# Mutating a minibinder against a regulator propeller protein

The target is a two-component regulator propeller domain-containing protein from Salegentibacter mishustinae.

Target sequence: MLPEGKVDSTRGISSTKIVHNIFEDSNGTLWFSSNAGLFSYASDSLINVSKKAGIQTNFVNEVFEDKNGELWVSAKNGLYNLTGNKAENITKGKIETGKGIGSLAEDKDGDIWFVADQHFLYTYNGEKIIEHKKT

Starting binder: MSELSEEELARIVIKKLDKILDKAEKKFRDYRDDDPDSEAYIEYMFEFIYFIIEVYEEDPELARLVIKYFNERFRR

This is the structural model for those sequences.
Amino acid sequence: MLPEGKVDSTRGISSTKIVHNIFEDSNGTLWFSSNAGLFSYASDSLINVSKKAGIQTNFVNEVFEDKNGELWVSAKNGLYNLTGNKAENITKGKIETGKGIGSLAEDKDGDIWFVADQHFLYTYNGEKIIEHKKT
Amino acid sequence: MSELSEEELARIVIKKLDKILDKAEKKFRDYRDDDPDSEAYIEYMFEFIYFIIEVYEEDPELARLVIKYFNERFRR
């Protein structure tokens, strides 16, 4: 199929395809982001990480490893920092994320950029979420 | 043209993976929201996952190309 992605294929993809993203981290662990949760594979073991780590939605869009080796998970209900088997929802109670988190990007300084609730642009610098409302 | 490049092999693998995903999407749409985690739907997801794992175990470089192209398919 021609890329429908010019319009809003990322939202359509996350709503209809069962696996959205496959990511190999720097340790060689494979991560599968799906409509049925987040799964990891390493050492002959496939683990339902969203269930074990407490990601409270089955709809996971992607996993991203930043320059510091930190893992980030974008899901329907927020942006998570994943450390071992624990996931911290860094957006919960801070910003509205009910419409999901868009694709993640890292800038030159290692800050994580994301779009939430349609048009609101944010960065997470490892400590705080900064909203970029306008130029 | 008797020898396939890694890129050509990766595209063939992606076509096989897309067939698995199409089956899963059909099951998802056929049940429509009543049970998106239905056992049949989930079985196709695991079929997809284990197929990728098998490729990764046999040929990690091929698997990385497959993953790259799978993730990029909506860029154009």

All structures and binding outcomes here are computed predictions, untested by experiment.

## Trial 1

With the starting binder as the reference, what do F70I and R73Y do?

Result: Predicted binding is unchanged, so neither is kept. In helix 3, Ile70 retains Phe70's packing against target Ile22 but loses target Val19, which binder Ile49 picks up as the pose shifts. Position 73 has no stable contact either way.

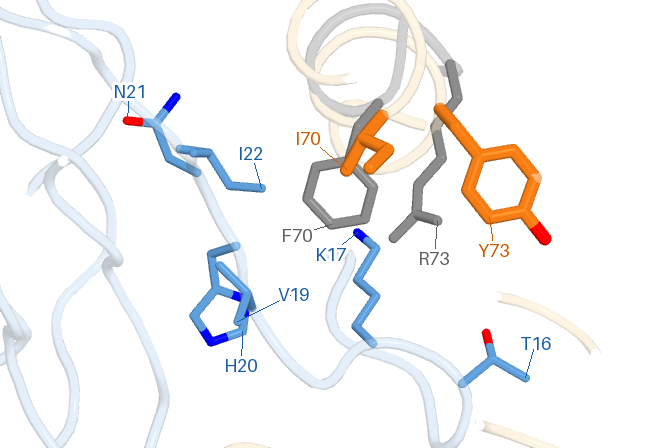
F70I and R73Y near target Val19 and Ile22, with old side chains gray, new ones orange and target residues blue. Here and below, any dashes link polar atoms that lie close in one sampled model; the text goes by what most predictions agree on, which may be fewer bonds.

## Trial 2

How does the reference respond to E25L with Y50V?

Result: The pair is predicted to impair binding and is dropped. Helix 1 loses Glu25's packing against target Thr16 and Lys17, and helix 2 loses Tyr50's against target Leu46. Neither replacement makes a lasting contact, and either could be responsible.

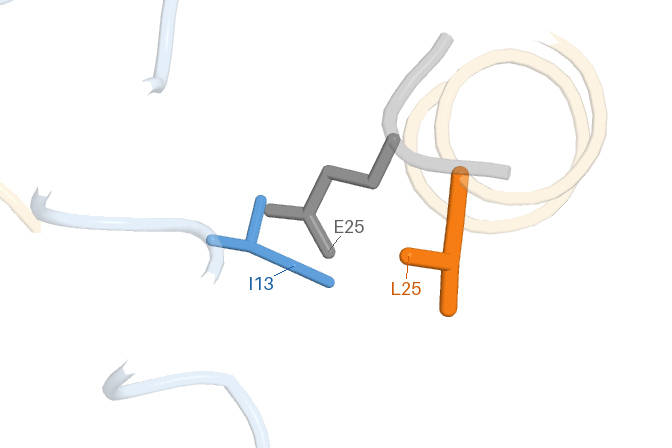
E25L with target Ile13, the old binder overlaid on the new pose.

## Trial 3

What follows from E57Y in helix 2?

Result: Predicted binding is reduced, and Glu57 stays. Tyrosine replaces a like-charge encounter with target Asp44 with a hydrogen bond, but gives up glutamate's hydrogen bond to target Tyr41. That loss, or the accompanying shift in pose, may outweigh the relief from repulsion.

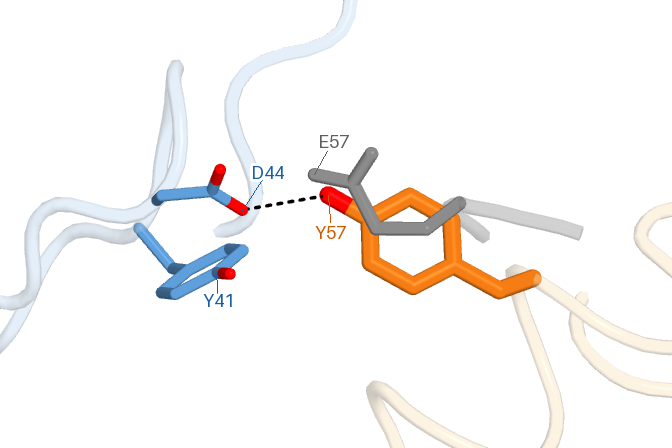
E57Y beside target Tyr41 and Asp44.

## Trial 4

How do M45T and I67L fare together?

Result: This variant is predicted to bind more weakly and is discarded. In helix 2, Met45 reaches target Ile18, Ala36 and Phe39, whereas the short, polar threonine reaches only Ala36. Position 67 still meets target Ile22, making M45T the likelier cause, though it is not isolated.

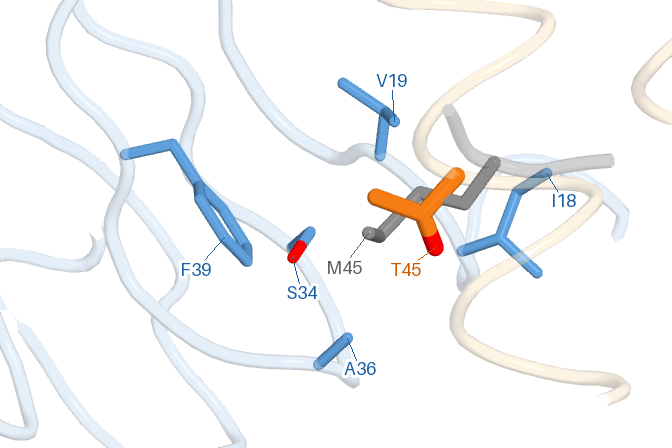
M45T among target Ile18, Ala36 and Phe39.

## Trial 5

What is the effect of F48D with R64H?

Result: Predicted binding is greatly reduced, and the reference stands. Asp48 loses the phenylalanine's hydrophobic packing on target Val19 and Ile22. His64 hydrogen-bonds to target Glu24, but arginine's salt bridge and packing there disappear. Both losses could contribute.

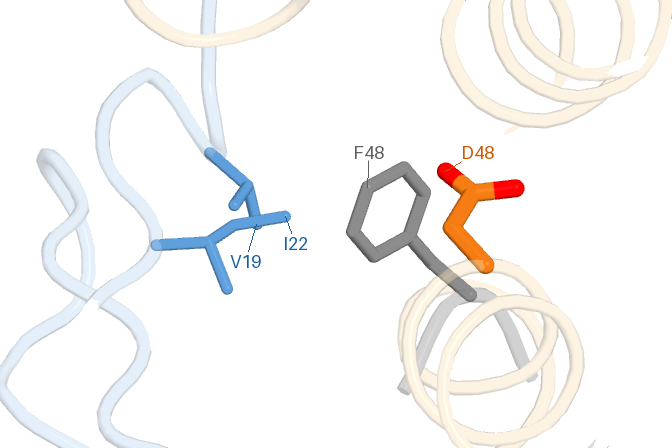
F48D opposite target Val19 and Ile22.

## Trial 6

What does F70R do?

Result: It is predicted to impair binding, so Phe70 remains. Arginine hydrogen-bonds to the backbone of target Val19 instead of packing against Val19 and Ile22. Since isoleucine was tolerated in trial 1, this position probably needs hydrophobic character more than an aromatic ring.

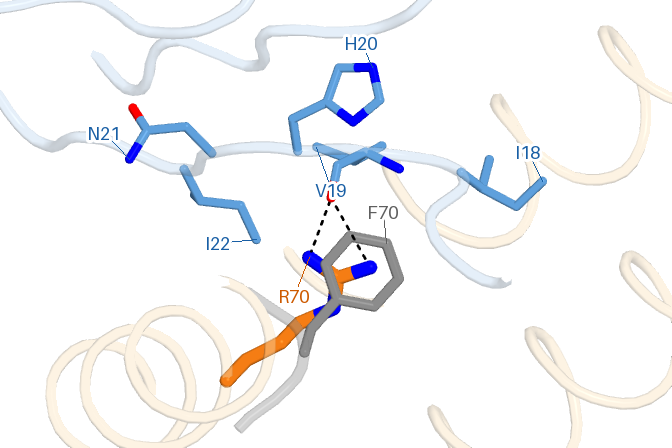
F70R near target Val19 and Ile22.

## Trial 7

How does I67D affect the complex?

Result: The variant is predicted to bind far more weakly and is set aside. Binder Ile67 rests against target Ile22, where burying a carboxylate would probably be costly. No reliable pose emerges, so the new contacts are unknown.

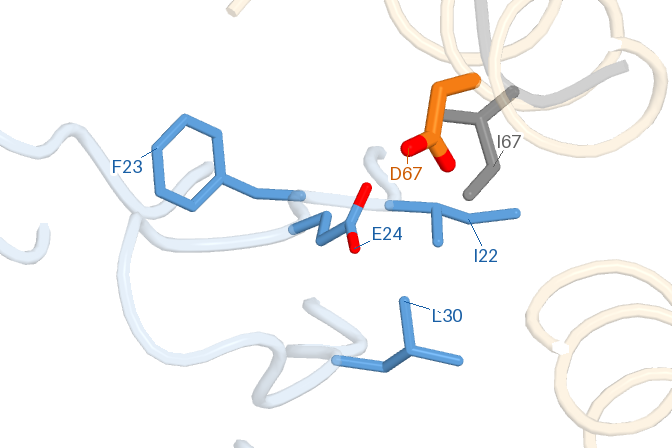
I67D near target Ile22 and Glu24, the variant overlaid on the earlier pose.

## Trial 8

What happens with E25D and I53F?

Result: Predicted binding is reduced, and neither is retained. The shorter Asp25 only grazes target Thr16 and loses Lys17. In helix 2, Phe53 keeps isoleucine's contact with target Tyr41 but loses target Phe32. Binder residues 45, 46 and 50 also shed contacts, so blame is hard to assign.

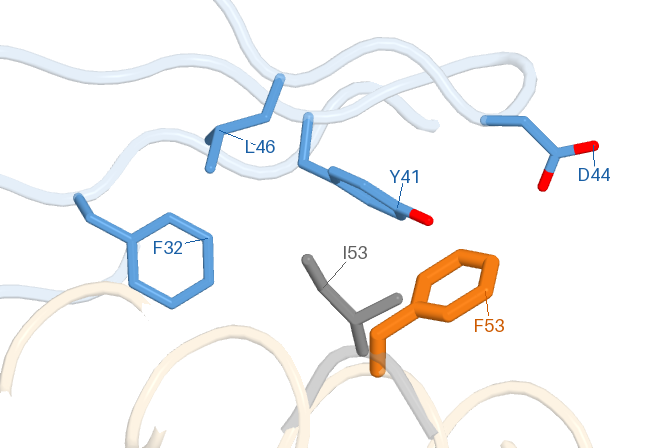
I53F near target Phe32 and Tyr41.

## Trial 9

What comes of Y56N in helix 2?

Result: This binder is predicted to bind more weakly, so Tyr56 stays. Tyrosine packs against target Glu24 and Leu30 and hydrogen-bonds to Glu24 and the Gly28 backbone. Asparagine retains only the Leu30 contact, apparently too short for the rest.

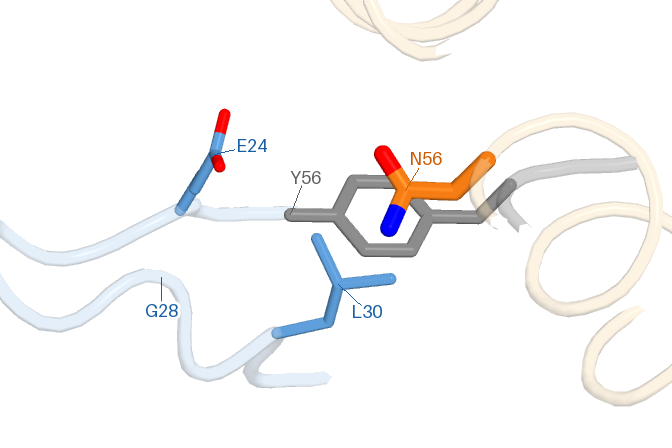
Y56N with target Glu24, Gly28 and Leu30.

## Trial 10

How does I53R compare with the reference?

Result: Predicted binding is reduced, and the mutation is dropped. Arginine adds a hydrogen bond to target Tyr41 and a salt bridge to target Asp44, but leaves target Phe32. The neighboring losses of trial 8 recur, suggesting that the polar gains cannot repay disturbed packing.

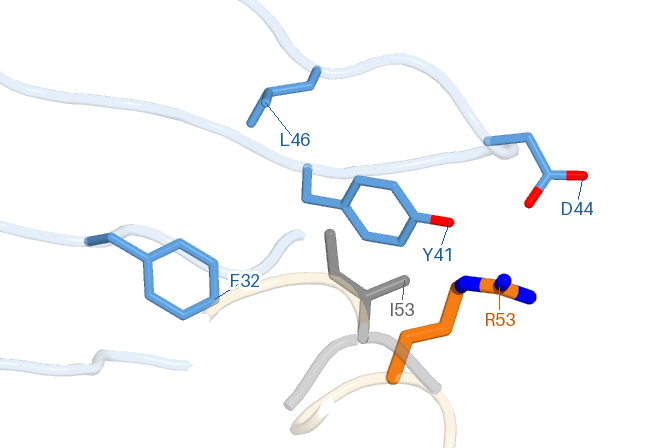
I53R among target Phe32, Tyr41 and Asp44.

## Trial 11

What do F46S and I49F do in helix 2?

Result: Predicted binding is about the same, so the reference holds. Ser46 abandons phenylalanine's contacts with target Phe39 and Leu46, while Phe49, like isoleucine, covers both and target Phe32. The larger ring may compensate, or position 46 may contribute little.

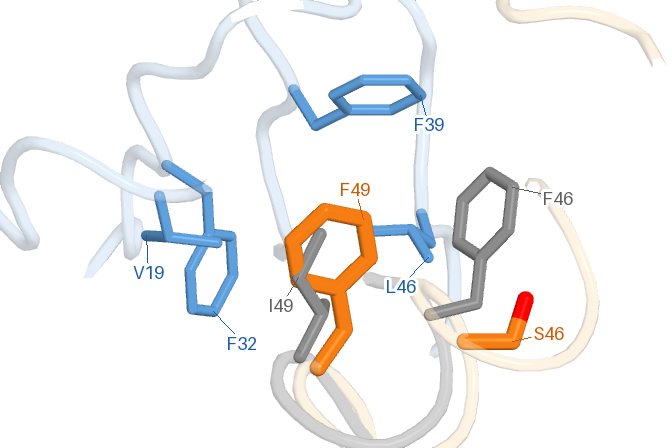
I49F and F46S facing target Phe32, Phe39 and Leu46.

## Trial 12

What is the effect of Y50D?

Result: Predicted binding is unchanged, and Tyr50 stays. Aspartate loses the packing against target Leu46, which therefore seems dispensable. This points toward E25L as the trouble in trial 2, although valine at 50 was never tried alone.

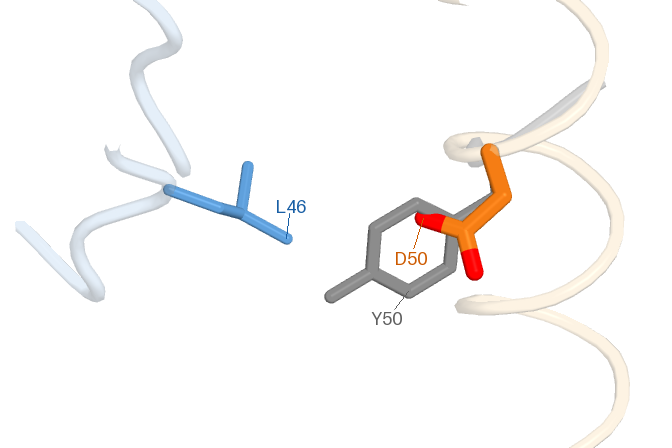
Y50D near target Leu46.

## Trial 13

How does I53L fare?

Result: It is predicted to impair binding and is not kept. Leucine touches target Tyr41 but misses Phe32, and binder residues 45, 46 and 50 again lose contacts. This pattern across all the replacements suggests that isoleucine's beta-branched shape helps seat helix 2.

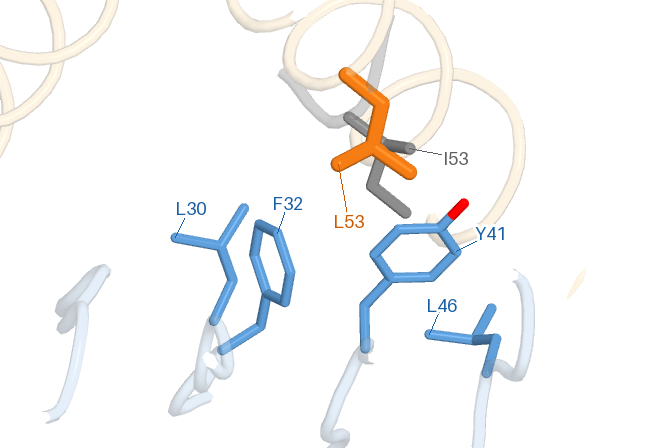
I53L near target Phe32 and Tyr41.

## Trial 14

What follows from M45L?

Result: Predicted binding is improved, and this variant becomes the reference. Leucine keeps target Ile18 and Phe39 and exchanges Ala36 for Ser34. Its compact, less flexible side chain may fit better while retaining the reach threonine lacked. Binder Ile53 loses target Phe32 here, so that contact alone cannot explain the results at 53.

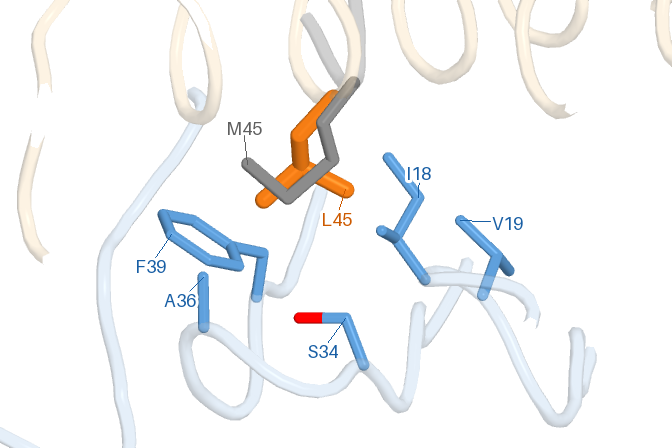
M45L among target Ile18, Ser34, Ala36 and Phe39.

## Trial 15

What does Y56I do to the reference carrying M45L?

Result: It is predicted to impair binding severely and is discarded. Like asparagine, isoleucine keeps target Leu30 but loses both the packing and the hydrogen bond with Glu24. The site appears to need tyrosine's reach and hydroxyl together.

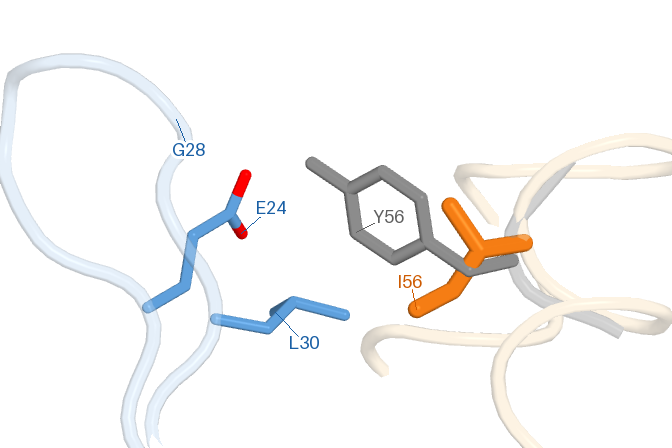
Y56I with target Glu24, Gly28 and Leu30.

## Trial 16

How do I42V and R75N affect the reference?

Result: Predicted binding is essentially unchanged, so neither is adopted. Val42 loses a marginal touch on target Ala36. Asn75, at the end of helix 3, loses arginine's salt bridge to target Glu62 and hydrogen bond to Ser103. Such links may be worth little when water competes for them.

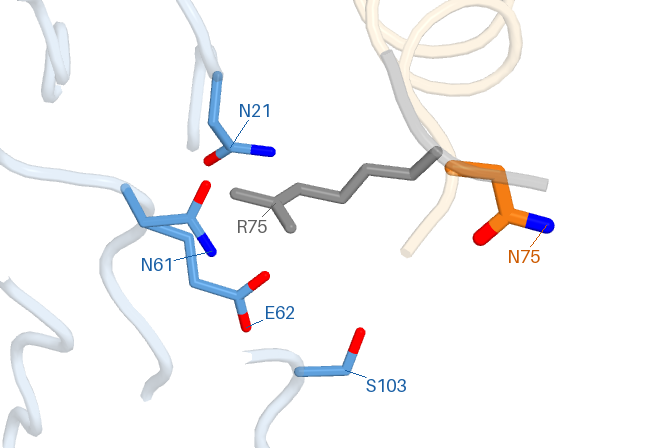
R75N near target Glu62 and Ser103.

## Trial 17

What happens with L21S and F74M?

Result: The variant is predicted to bind more tightly and becomes the reference. In helix 1, Leu21 only brushes target Ile18 and Val19, and serine brushes Lys17 and Ile18. In helix 3, flexible Met74 keeps phenylalanine's packing on target Lys17 and adds His20. That addition may help, but neither mutation is tested alone.

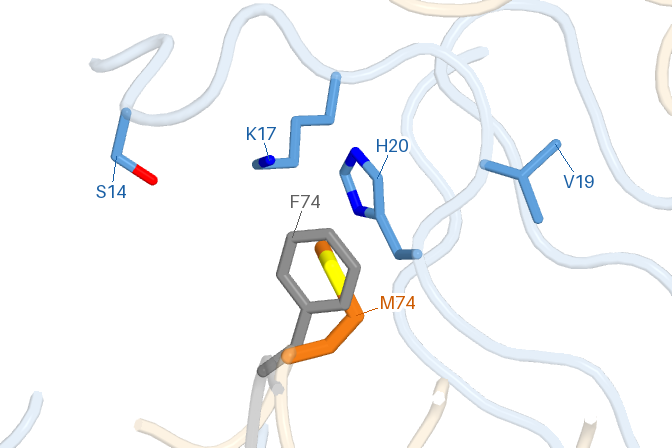
F74M beside target Lys17 and His20.

## The resulting design

The best design carries L21S, M45L and F74M. It has a confidently modelled interface and is predicted to bind more tightly than the starting binder.

Final sequence: MSELSEEELARIVIKKLDKISDKAEKKFRDYRDDDPDSEAYIEYLFEFIYFIIEVYEEDPELARLVIKYFNERMRR

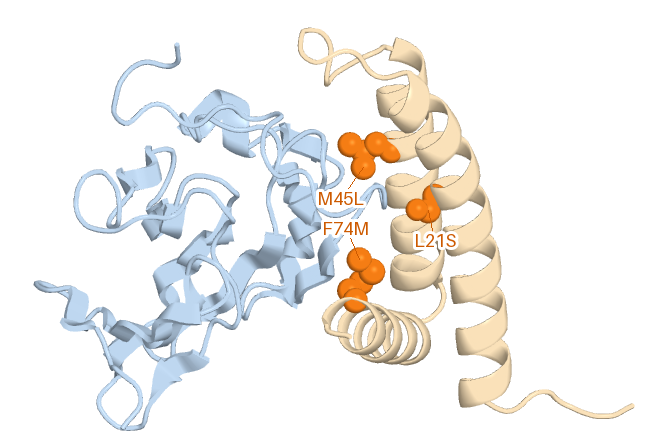
The final complex, with the target pale blue, the binder pale orange and the mutated side chains as orange spheres.

## What this target wants

The predictions favor hydrophobic coverage of the target's strands and adjoining loop. Binder Phe48, Ile67 and Phe70 cover target Ile22, with Phe48 and Phe70 also reaching Val19. Leu45 fits against target Ile18 and Phe39, while Ile49, Ile52 and Ile53 meet target Phe32. Leucine is preferred at 45 and isoleucine at 53, whereas 49 and 70 accept another hydrophobic residue in the pairs tried.

Around this patch, the predictions favor binder Tyr56 and Arg64 against target Glu24, and Glu57 against target Tyr41. Glu25 near target Thr16 and Met74 near target His20 also look useful, though the evidence for 25, 64 and 74 comes from paired mutations. Binder positions 42, 46, 50, 73 and 75 appear more forgiving.

The changes to avoid are charges facing target Val19 and Ile22, shorter side chains at 56, and new polar bonds gained at the expense of hydrophobic packing.